Client: What is the target, and where does the antibody sit on it?

Consultant: It is a transposase from Bacillales, possibly just one domain of it. The site takes in a loop near the N-terminus, the helix that follows and parts of the neighbouring helices and loops.

Client: The target sequence is: MSRQVFDEDFKRSTVQMMIEQNKPVAQAARELDINPNTLHNWKKKFSSEFIRESLPQMTEDQQLRAFQKRIRDLEEENAILKRLCTSSRKTIGKILIYS

The starting antibody Fv is: VH: EVQLQQSGPELVKPGASVKMSCKASGYTFTSSAMHWVKQKPGQGLEWIGYIIPHSGTTKYNEKFKGKATLTSDKSSSTAYMELSSLTSEDSAVYYCARNFKLDYWGQGTLVTVSA VL: DIVMTQSPATLSVTPGDRVSLSCRASQSVSSNLHWYRQKSHESPRLLIKYATKLESGIPSRFSGSGSGSDFTLSINSVEPEDVGVYYCQNIRLFLVTFGSGTKLEIK

The two are predicted to dock like this:
Amino acid sequence: MSRQVFDEDFKRSTVQMMIEQNKPVAQAARELDINPNTLHNWKKKFSSEFIRESLPQMTEDQQLRAFQKRIRDLEEENAILKRLCTSSRKTIGKILIYS
Amino acid sequence: EVQLQQSGPELVKPGASVKMSCKASGYTFTSSAMHWVKQKPGQGLEWIGYIIPHSGTTKYNEKFKGKATLTSDKSSSTAYMELSSLTSEDSAVYYCARNFKLDYWGQGTLVTVSA
Amino acid sequence: DIVMTQSPATLSVTPGDRVSLSCRASQSVSSNLHWYRQKSHESPRLLIKYATKLESGIPSRFSGSGSGSDFTLSINSVEPEDVGVYYCQNIRLFLVTFGSGTKLEIK
């Protein structure tokens, strides 16, 4: 029995669309019939890559907004990981940072 | 190597239906979306819709709702498109193409609608 | 709906010329913009993905640039094999739109 595998460019295109068009994970998950948790993981993996690759073609104002958004996403992610760690799930929190 | 092998040309009469196939090989069929694209002779490319074989979920260009029906069969790695109520405006080459970036294309299926 | 306008409609060039093909969106789009070349009687072939990334196996004379609503495909030294119709394509809200096409001809 093989596990479901998605093509890396399919994942990347999906995340890029979600970020640049401000599409909520829940909406994308319904439209693609893909687990919301799976899409969240794809977003985490590819968000930094998308920002890095877009920087040279952005105005300074666009760059500032992209960094501010990334900072907010990381702060939210950090808050989630802190809650997991304080509920005796400290090891799980470290794994999530690297996934 | 990724290959998308489409079914052969179809000569059909107005009002009929036609169902064509796109058999995928060289990759995991359920790993992405399969798109369908229309090209009338001497004209540009027109997106019809996609299917996600993993779930069977489809998305259609509004222009083609009611005209095109997309299905797939995981066990044979084959995507299908059926065109209904054919008119001369449906005479075209129809392509399947993989993924959102359309990185691989089938060779096309020519449909000719003639009285 | 997004309209993708390509210009010029037809471009006649001499081998060795540097050329630029324009793709303009009616609204700002993501960098999910891709470029294809279709030779006569062939399927389209992906050249540039994500606006700027060269697809594997495509000659380095091809490049892409732009963001937002204005995108450019450049060929820094046209070769006779580059004859064909060039299309841009984008995805917005999981809807796919193709540009009108630019026909590249050799004089």

Consultant: Numbering runs sequentially along each chain. Antibody residues are marked heavy or light, and all others are the target's. Every structure and effect here is a model's prediction, plausible but untested by experiment.

Client: Would you expect heavy Thr30Ile with heavy Phe100Ile to destabilise the complex?

Consultant: Yes, it is likely much less stable. Heavy Thr30 hydrogen-bonds to Gln4, and heavy Phe100, in CDR-H3, lies against Phe10, Ser13 and Met17. Isoleucine offers neither hydroxyl nor ring, so either loss could matter. The mutant has no reliable pose.

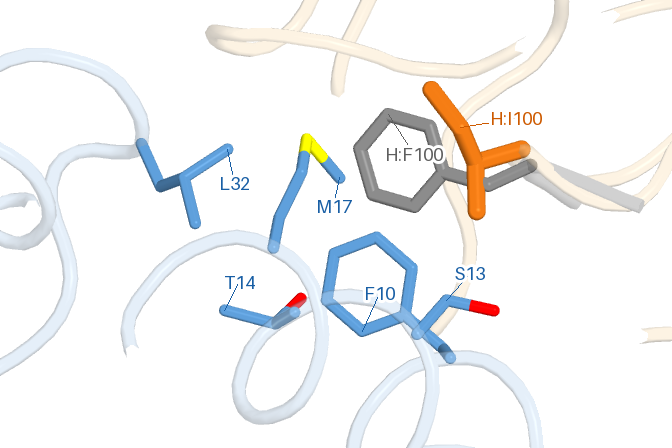
Heavy Phe100Ile laid onto the earlier pose near Phe10, Ser13 and Met17, with the old side chain gray, the new one orange and target residues blue. Only one of the repeated predictions is pictured each time, with dashes for its possible hydrogen bonds; the description keeps to bonds found in a majority of the models.

Client: True or false: heavy His54Tyr makes a weaker binder.

Consultant: True, predicted binding is weaker. Heavy His54, in CDR-H2, hydrogen-bonds to Gln4 and rests against it and Phe6. Tyrosine may be too long for that space, though the model cannot place this mutant with confidence.

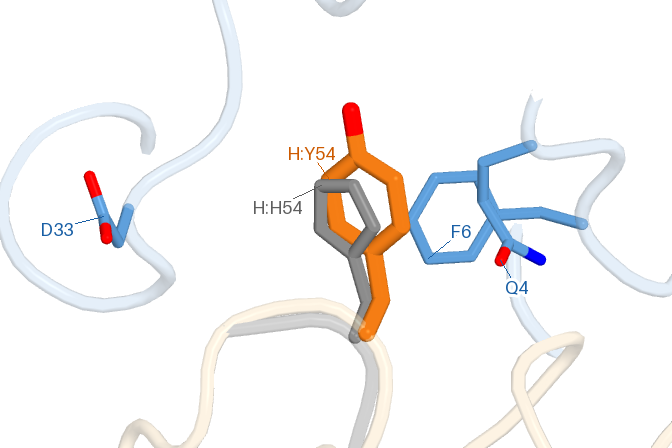
Heavy His54Tyr beside Gln4, Phe6 and Asp33.

Client: Should heavy Phe100Leu with light Ile91Tyr go into affinity maturation?

Consultant: No, the pair is predicted to undermine binding badly. Both original residues touch Met17, and the light Ile91 backbone bonds to Gln21. No dependable pose emerges. Losing one ring while adding another may spoil the fit around Met17.

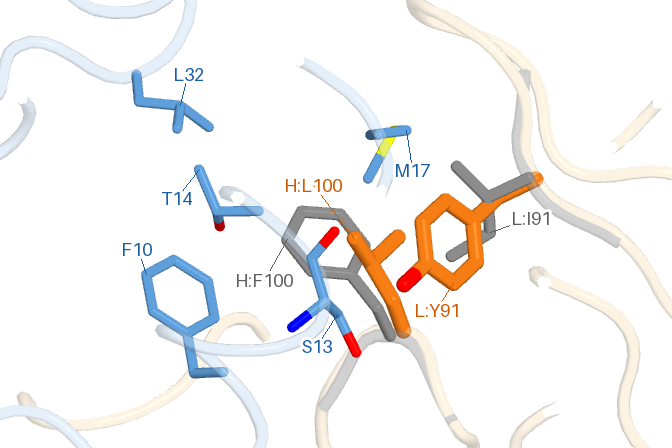
Heavy Phe100Leu and light Ile91Tyr laid onto the earlier pose near Phe10, Ser13 and Met17.

Client: Is heavy His54Ala with light Val29Tyr predicted to strengthen or weaken binding?

Consultant: It is predicted to strengthen it, making this the best design so far. Heavy Ala54 gives up the hydrogen bond but still touches Gln4 and Phe6, while heavy Ile52 gains Phe6 and heavy Thr57 gains Leu32. Light Tyr29 grazes Glu20, where valine made no lasting contact. A small residue may let CDR-H2 settle closer, which fits tyrosine's poor showing at heavy 54, but either substitution could be responsible.

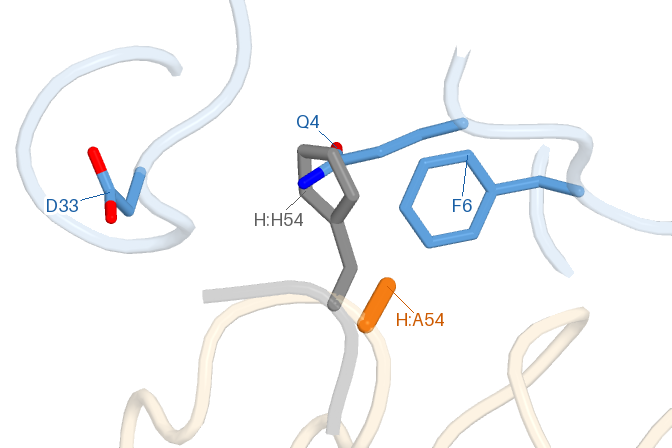
Heavy His54Ala beside Gln4, Phe6 and Asp33.

Client: Is binding better after heavy Ser31Gly with light Arg92Tyr, or not?

Consultant: Not better; the prediction is about unchanged, so neither is kept. Heavy Gly31 loses serine's contact with Phe6 but retains the backbone hydrogen bond to Asp7, which needs no side chain. Light Tyr92 leans on Gln21 as arginine did. Heavy Asn99 lets go of Asp7 and Phe10 at little apparent cost.

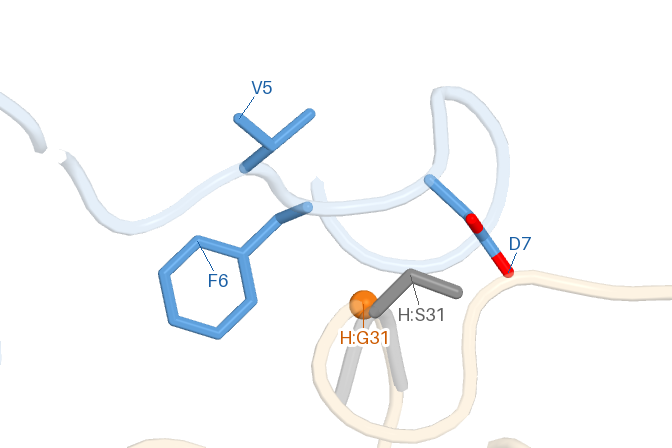
Heavy Ser31Gly beside Val5, Phe6 and Asp7.

Client: Is it correct to say that light Tyr50Arg outperforms the best design so far?

Consultant: No, predicted binding is on par, and tyrosine stays. It hydrogen-bonds to Ser13 and touches Gln16. Arginine instead forms a salt bridge with Glu53 but lies against the positively charged Arg12, so gains and losses may cancel.

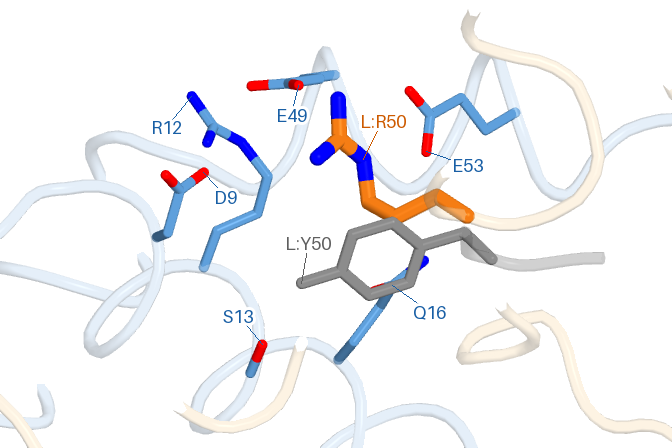
Light Tyr50Arg among Arg12, Ser13, Gln16 and Glu53.

Client: Would you expect heavy Ser55Thr with light Phe94Leu to destabilise the complex?

Consultant: No, it is likely stabilised, and this becomes the best design so far. Heavy Thr55 keeps serine's contact with Asp33 and adds a hydrogen bond to the Leu32 backbone. Light Phe94 spread across Thr14, Met17, Lys23, Ala28, Glu31 and Leu32, whereas leucine sits on Ser13 and Met17. The antibody shifts: heavy Ile52 leaves Phe6 and Leu32, the backbones of heavy Phe100 and heavy Lys101 bond to Asp9, and light Ser30 bonds to Gln16. This new seating may explain the gain, though neither substitution can be credited alone.

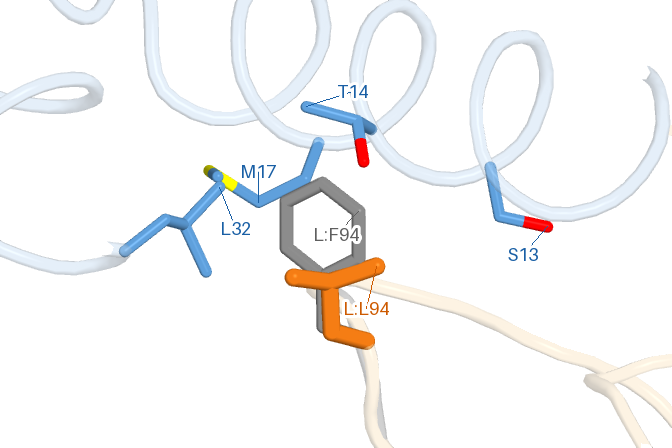
Light Phe94Leu near Ser13, Thr14, Met17 and Leu32, with the old binder laid onto the new pose.

Client: True or false: heavy Ser31Thr with heavy Ile52Leu makes a weaker binder.

Consultant: False; modelled binding barely shifts, and neither is adopted. Heavy Thr31 trades Phe6 for Val5 and keeps the backbone bond to Asp7. Heavy Leu52 covers Phe10 as isoleucine did, so both swaps seem to preserve the essential chemistry.

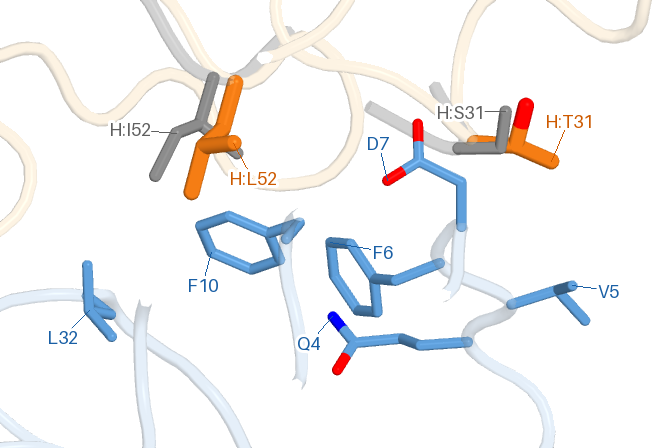
Heavy Ser31Thr and heavy Ile52Leu near Val5, Phe6, Asp7 and Phe10.

Client: Should heavy Ser31Gly with heavy Lys101Ala go into affinity maturation?

Consultant: No, predicted binding falls sharply. Heavy Gly31 still bonds to Asp7, but heavy Ala101 loses lysine's packing and backbone bond with Asp9. The pose moves, and heavy Asn99 and heavy Phe100 lose Asp9 too. Since the glycine was tolerated in an earlier pairing, suspicion falls on removing a long, positive side chain beside this acidic residue.

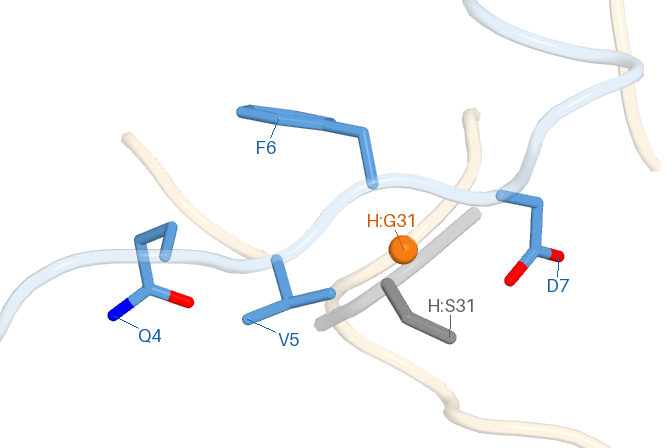
Heavy Ser31Gly beside Gln4, Val5, Phe6 and Asp7.

Client: Is heavy Ile52Thr predicted to strengthen or weaken binding?

Consultant: It is predicted to weaken it greatly, leaving no trustworthy pose. Heavy Ile52 presses on Phe10. Leucine was tolerated here, so the smaller, polar threonine probably gives that ring too little hydrophobic cover.

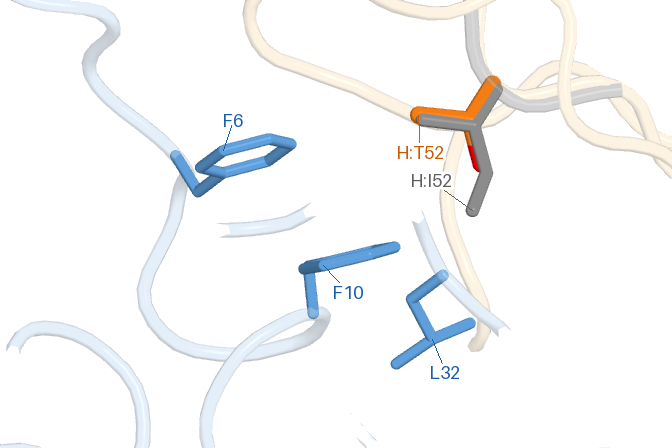
Heavy Ile52Thr laid onto the earlier pose near Phe6, Phe10 and Leu32.

Client: Is binding better after heavy Ser32Glu with heavy Thr57Asp, or not?

Consultant: Not better; it is predicted to be far worse, with no convincing pose. Heavy Ser32 skims Asp7, and heavy Thr57 rests on Leu32, between Glu31 and Asp33. Both substitutions bring negative charge near acidic residues, so repulsion is plausible at either.

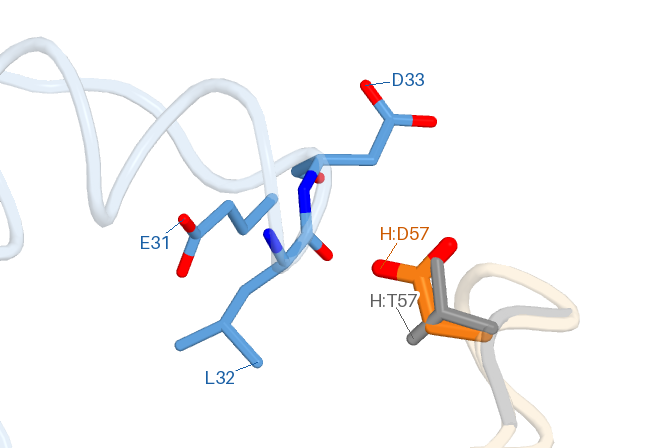
Heavy Thr57Asp laid onto the earlier pose near Glu31, Leu32 and Asp33.

Client: Is it correct to say that light Leu93Asn outperforms the best design so far?

Consultant: Yes, it is predicted to, and it takes over that place. Light Leu93 touched Glu20 and Gln21, with a backbone bond to Glu20. Asparagine keeps only Gln21, while light Asn32 gains packing on Gln16. A polar side chain may suit these polar neighbours, but the contacts do not clearly explain the gain.

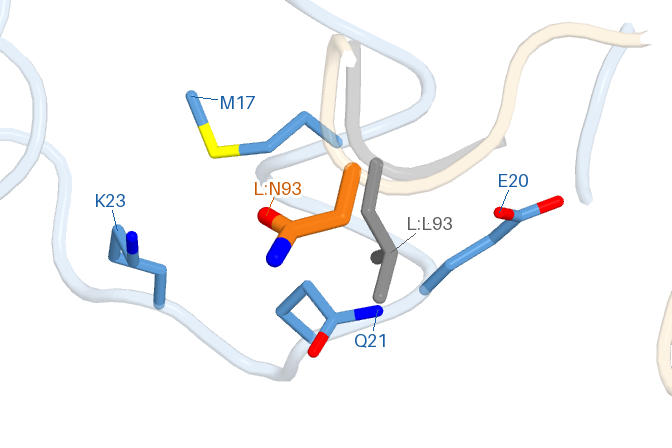
Light Leu93Asn near Met17, Glu20, Gln21 and Lys23.

Client: Would you expect light Leu94Gly to destabilise the complex?

Consultant: Yes, it is likely destabilised. Leucine fits against Ser13 and Met17, whereas glycine only brushes Met17 and Glu20. Light Asn93 gains a backbone bond to Glu20, but heavy Thr57 loses one to the Leu32 backbone. This position appears to need some hydrophobic bulk.

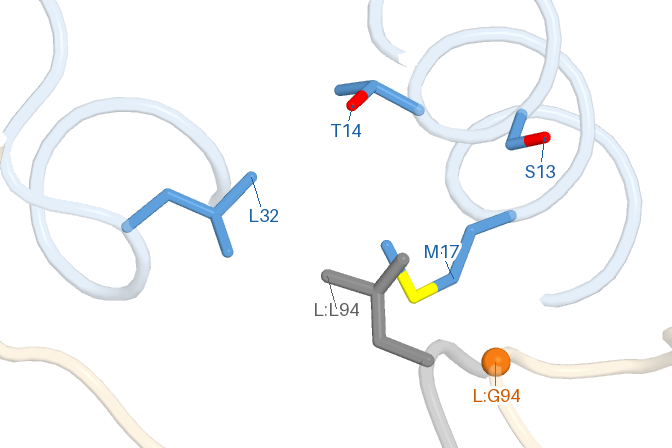
Light Leu94Gly near Ser13, Thr14, Met17 and Leu32.

Client: True or false: heavy Thr55Val with light Tyr29Ala makes a weaker binder.

Consultant: True, it is predicted to be much weaker. Valine still touches Asp33 but has no hydroxyl for the Leu32 backbone. Light Tyr29 lies on Gln57 in the best design so far, while alanine merely grazes Glu20. Heavy Thr30 also loses its bonds to Gln4, and a salt bridge gained between heavy Lys101 and Asp9 does not compensate. Either substitution could be the cause.

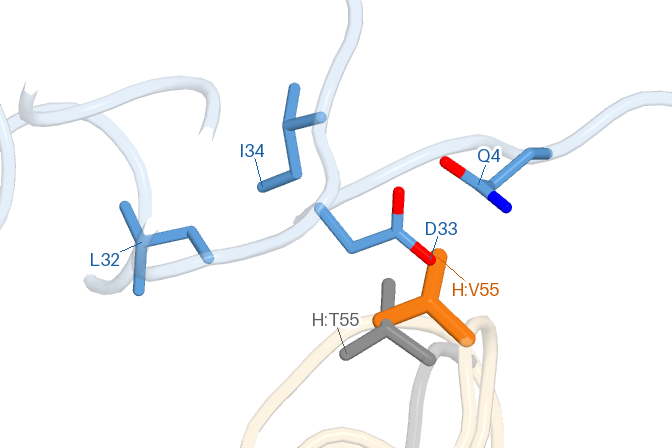
Heavy Thr55Val near Gln4, Leu32, Asp33 and Ile34.

Client: Should heavy Phe100Trp go into affinity maturation?

Consultant: No, it is expected to undermine binding severely. Tryptophan keeps Phe10 and Ser13 and reaches Leu32, but loses the backbone bond to Asp9. The antibody shifts, and heavy Thr30 releases Gln4. The larger ring probably pushes the partners out of register.

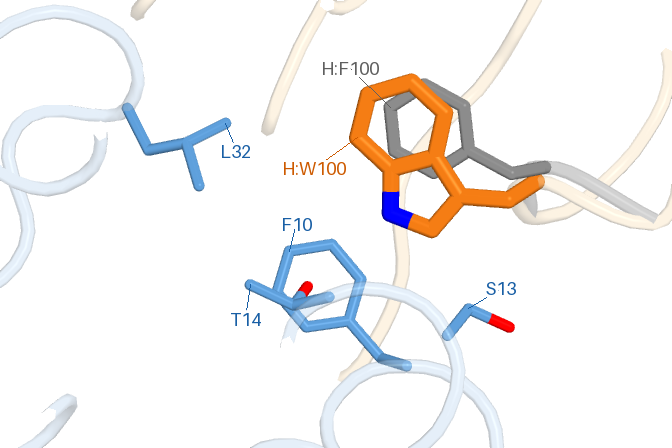
Heavy Phe100Trp near Phe10, Ser13 and Leu32, with the old binder laid onto the new pose.

Client: Which design is best overall?

Consultant: The one with heavy His54Ala and Ser55Thr plus light Val29Tyr, Leu93Asn and Phe94Leu. It is predicted to bind far better than the start, with a confidently modelled interface.

Its sequence is: VH: EVQLQQSGPELVKPGASVKMSCKASGYTFTSSAMHWVKQKPGQGLEWIGYIIPATGTTKYNEKFKGKATLTSDKSSSTAYMELSSLTSEDSAVYYCARNFKLDYWGQGTLVTVSA VL: DIVMTQSPATLSVTPGDRVSLSCRASQSYSSNLHWYRQKSHESPRLLIKYATKLESGIPSRFSGSGSGSDFTLSINSVEPEDVGVYYCQNIRNLLVTFGSGTKLEIK

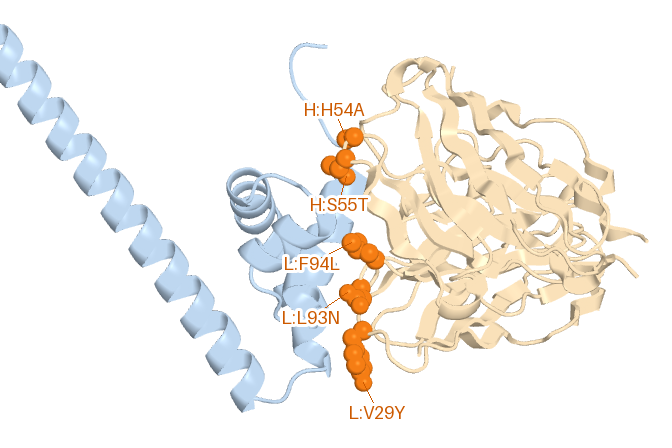
The whole final complex, with the target pale blue, the binder pale orange and side chains that differ from the start as orange spheres.

Client: So what does this target want from a binder?

Consultant: The predictions favor hydrophobic cover of the right size on Phe10: phenylalanine at heavy 100 and isoleucine or leucine at heavy 52. Leucine at light 94 suits Ser13 and Met17. Around these, they favor lysine at heavy 101 beside Asp9, threonine at heavy 30 for Gln4, threonines at heavy 55 and 57 for the Leu32 backbone, a small residue at heavy 54 and tyrosine at light 29, though those preferences rest on paired substitutions. Asparagine is favored at light 93, while heavy 31, light 50 and light 92 look more forgiving.

They argue against resizing heavy 100, a polar residue at heavy 52, tyrosine at heavy 54, glycine at light 94, and new negative charge near Asp7, Glu31 and Asp33.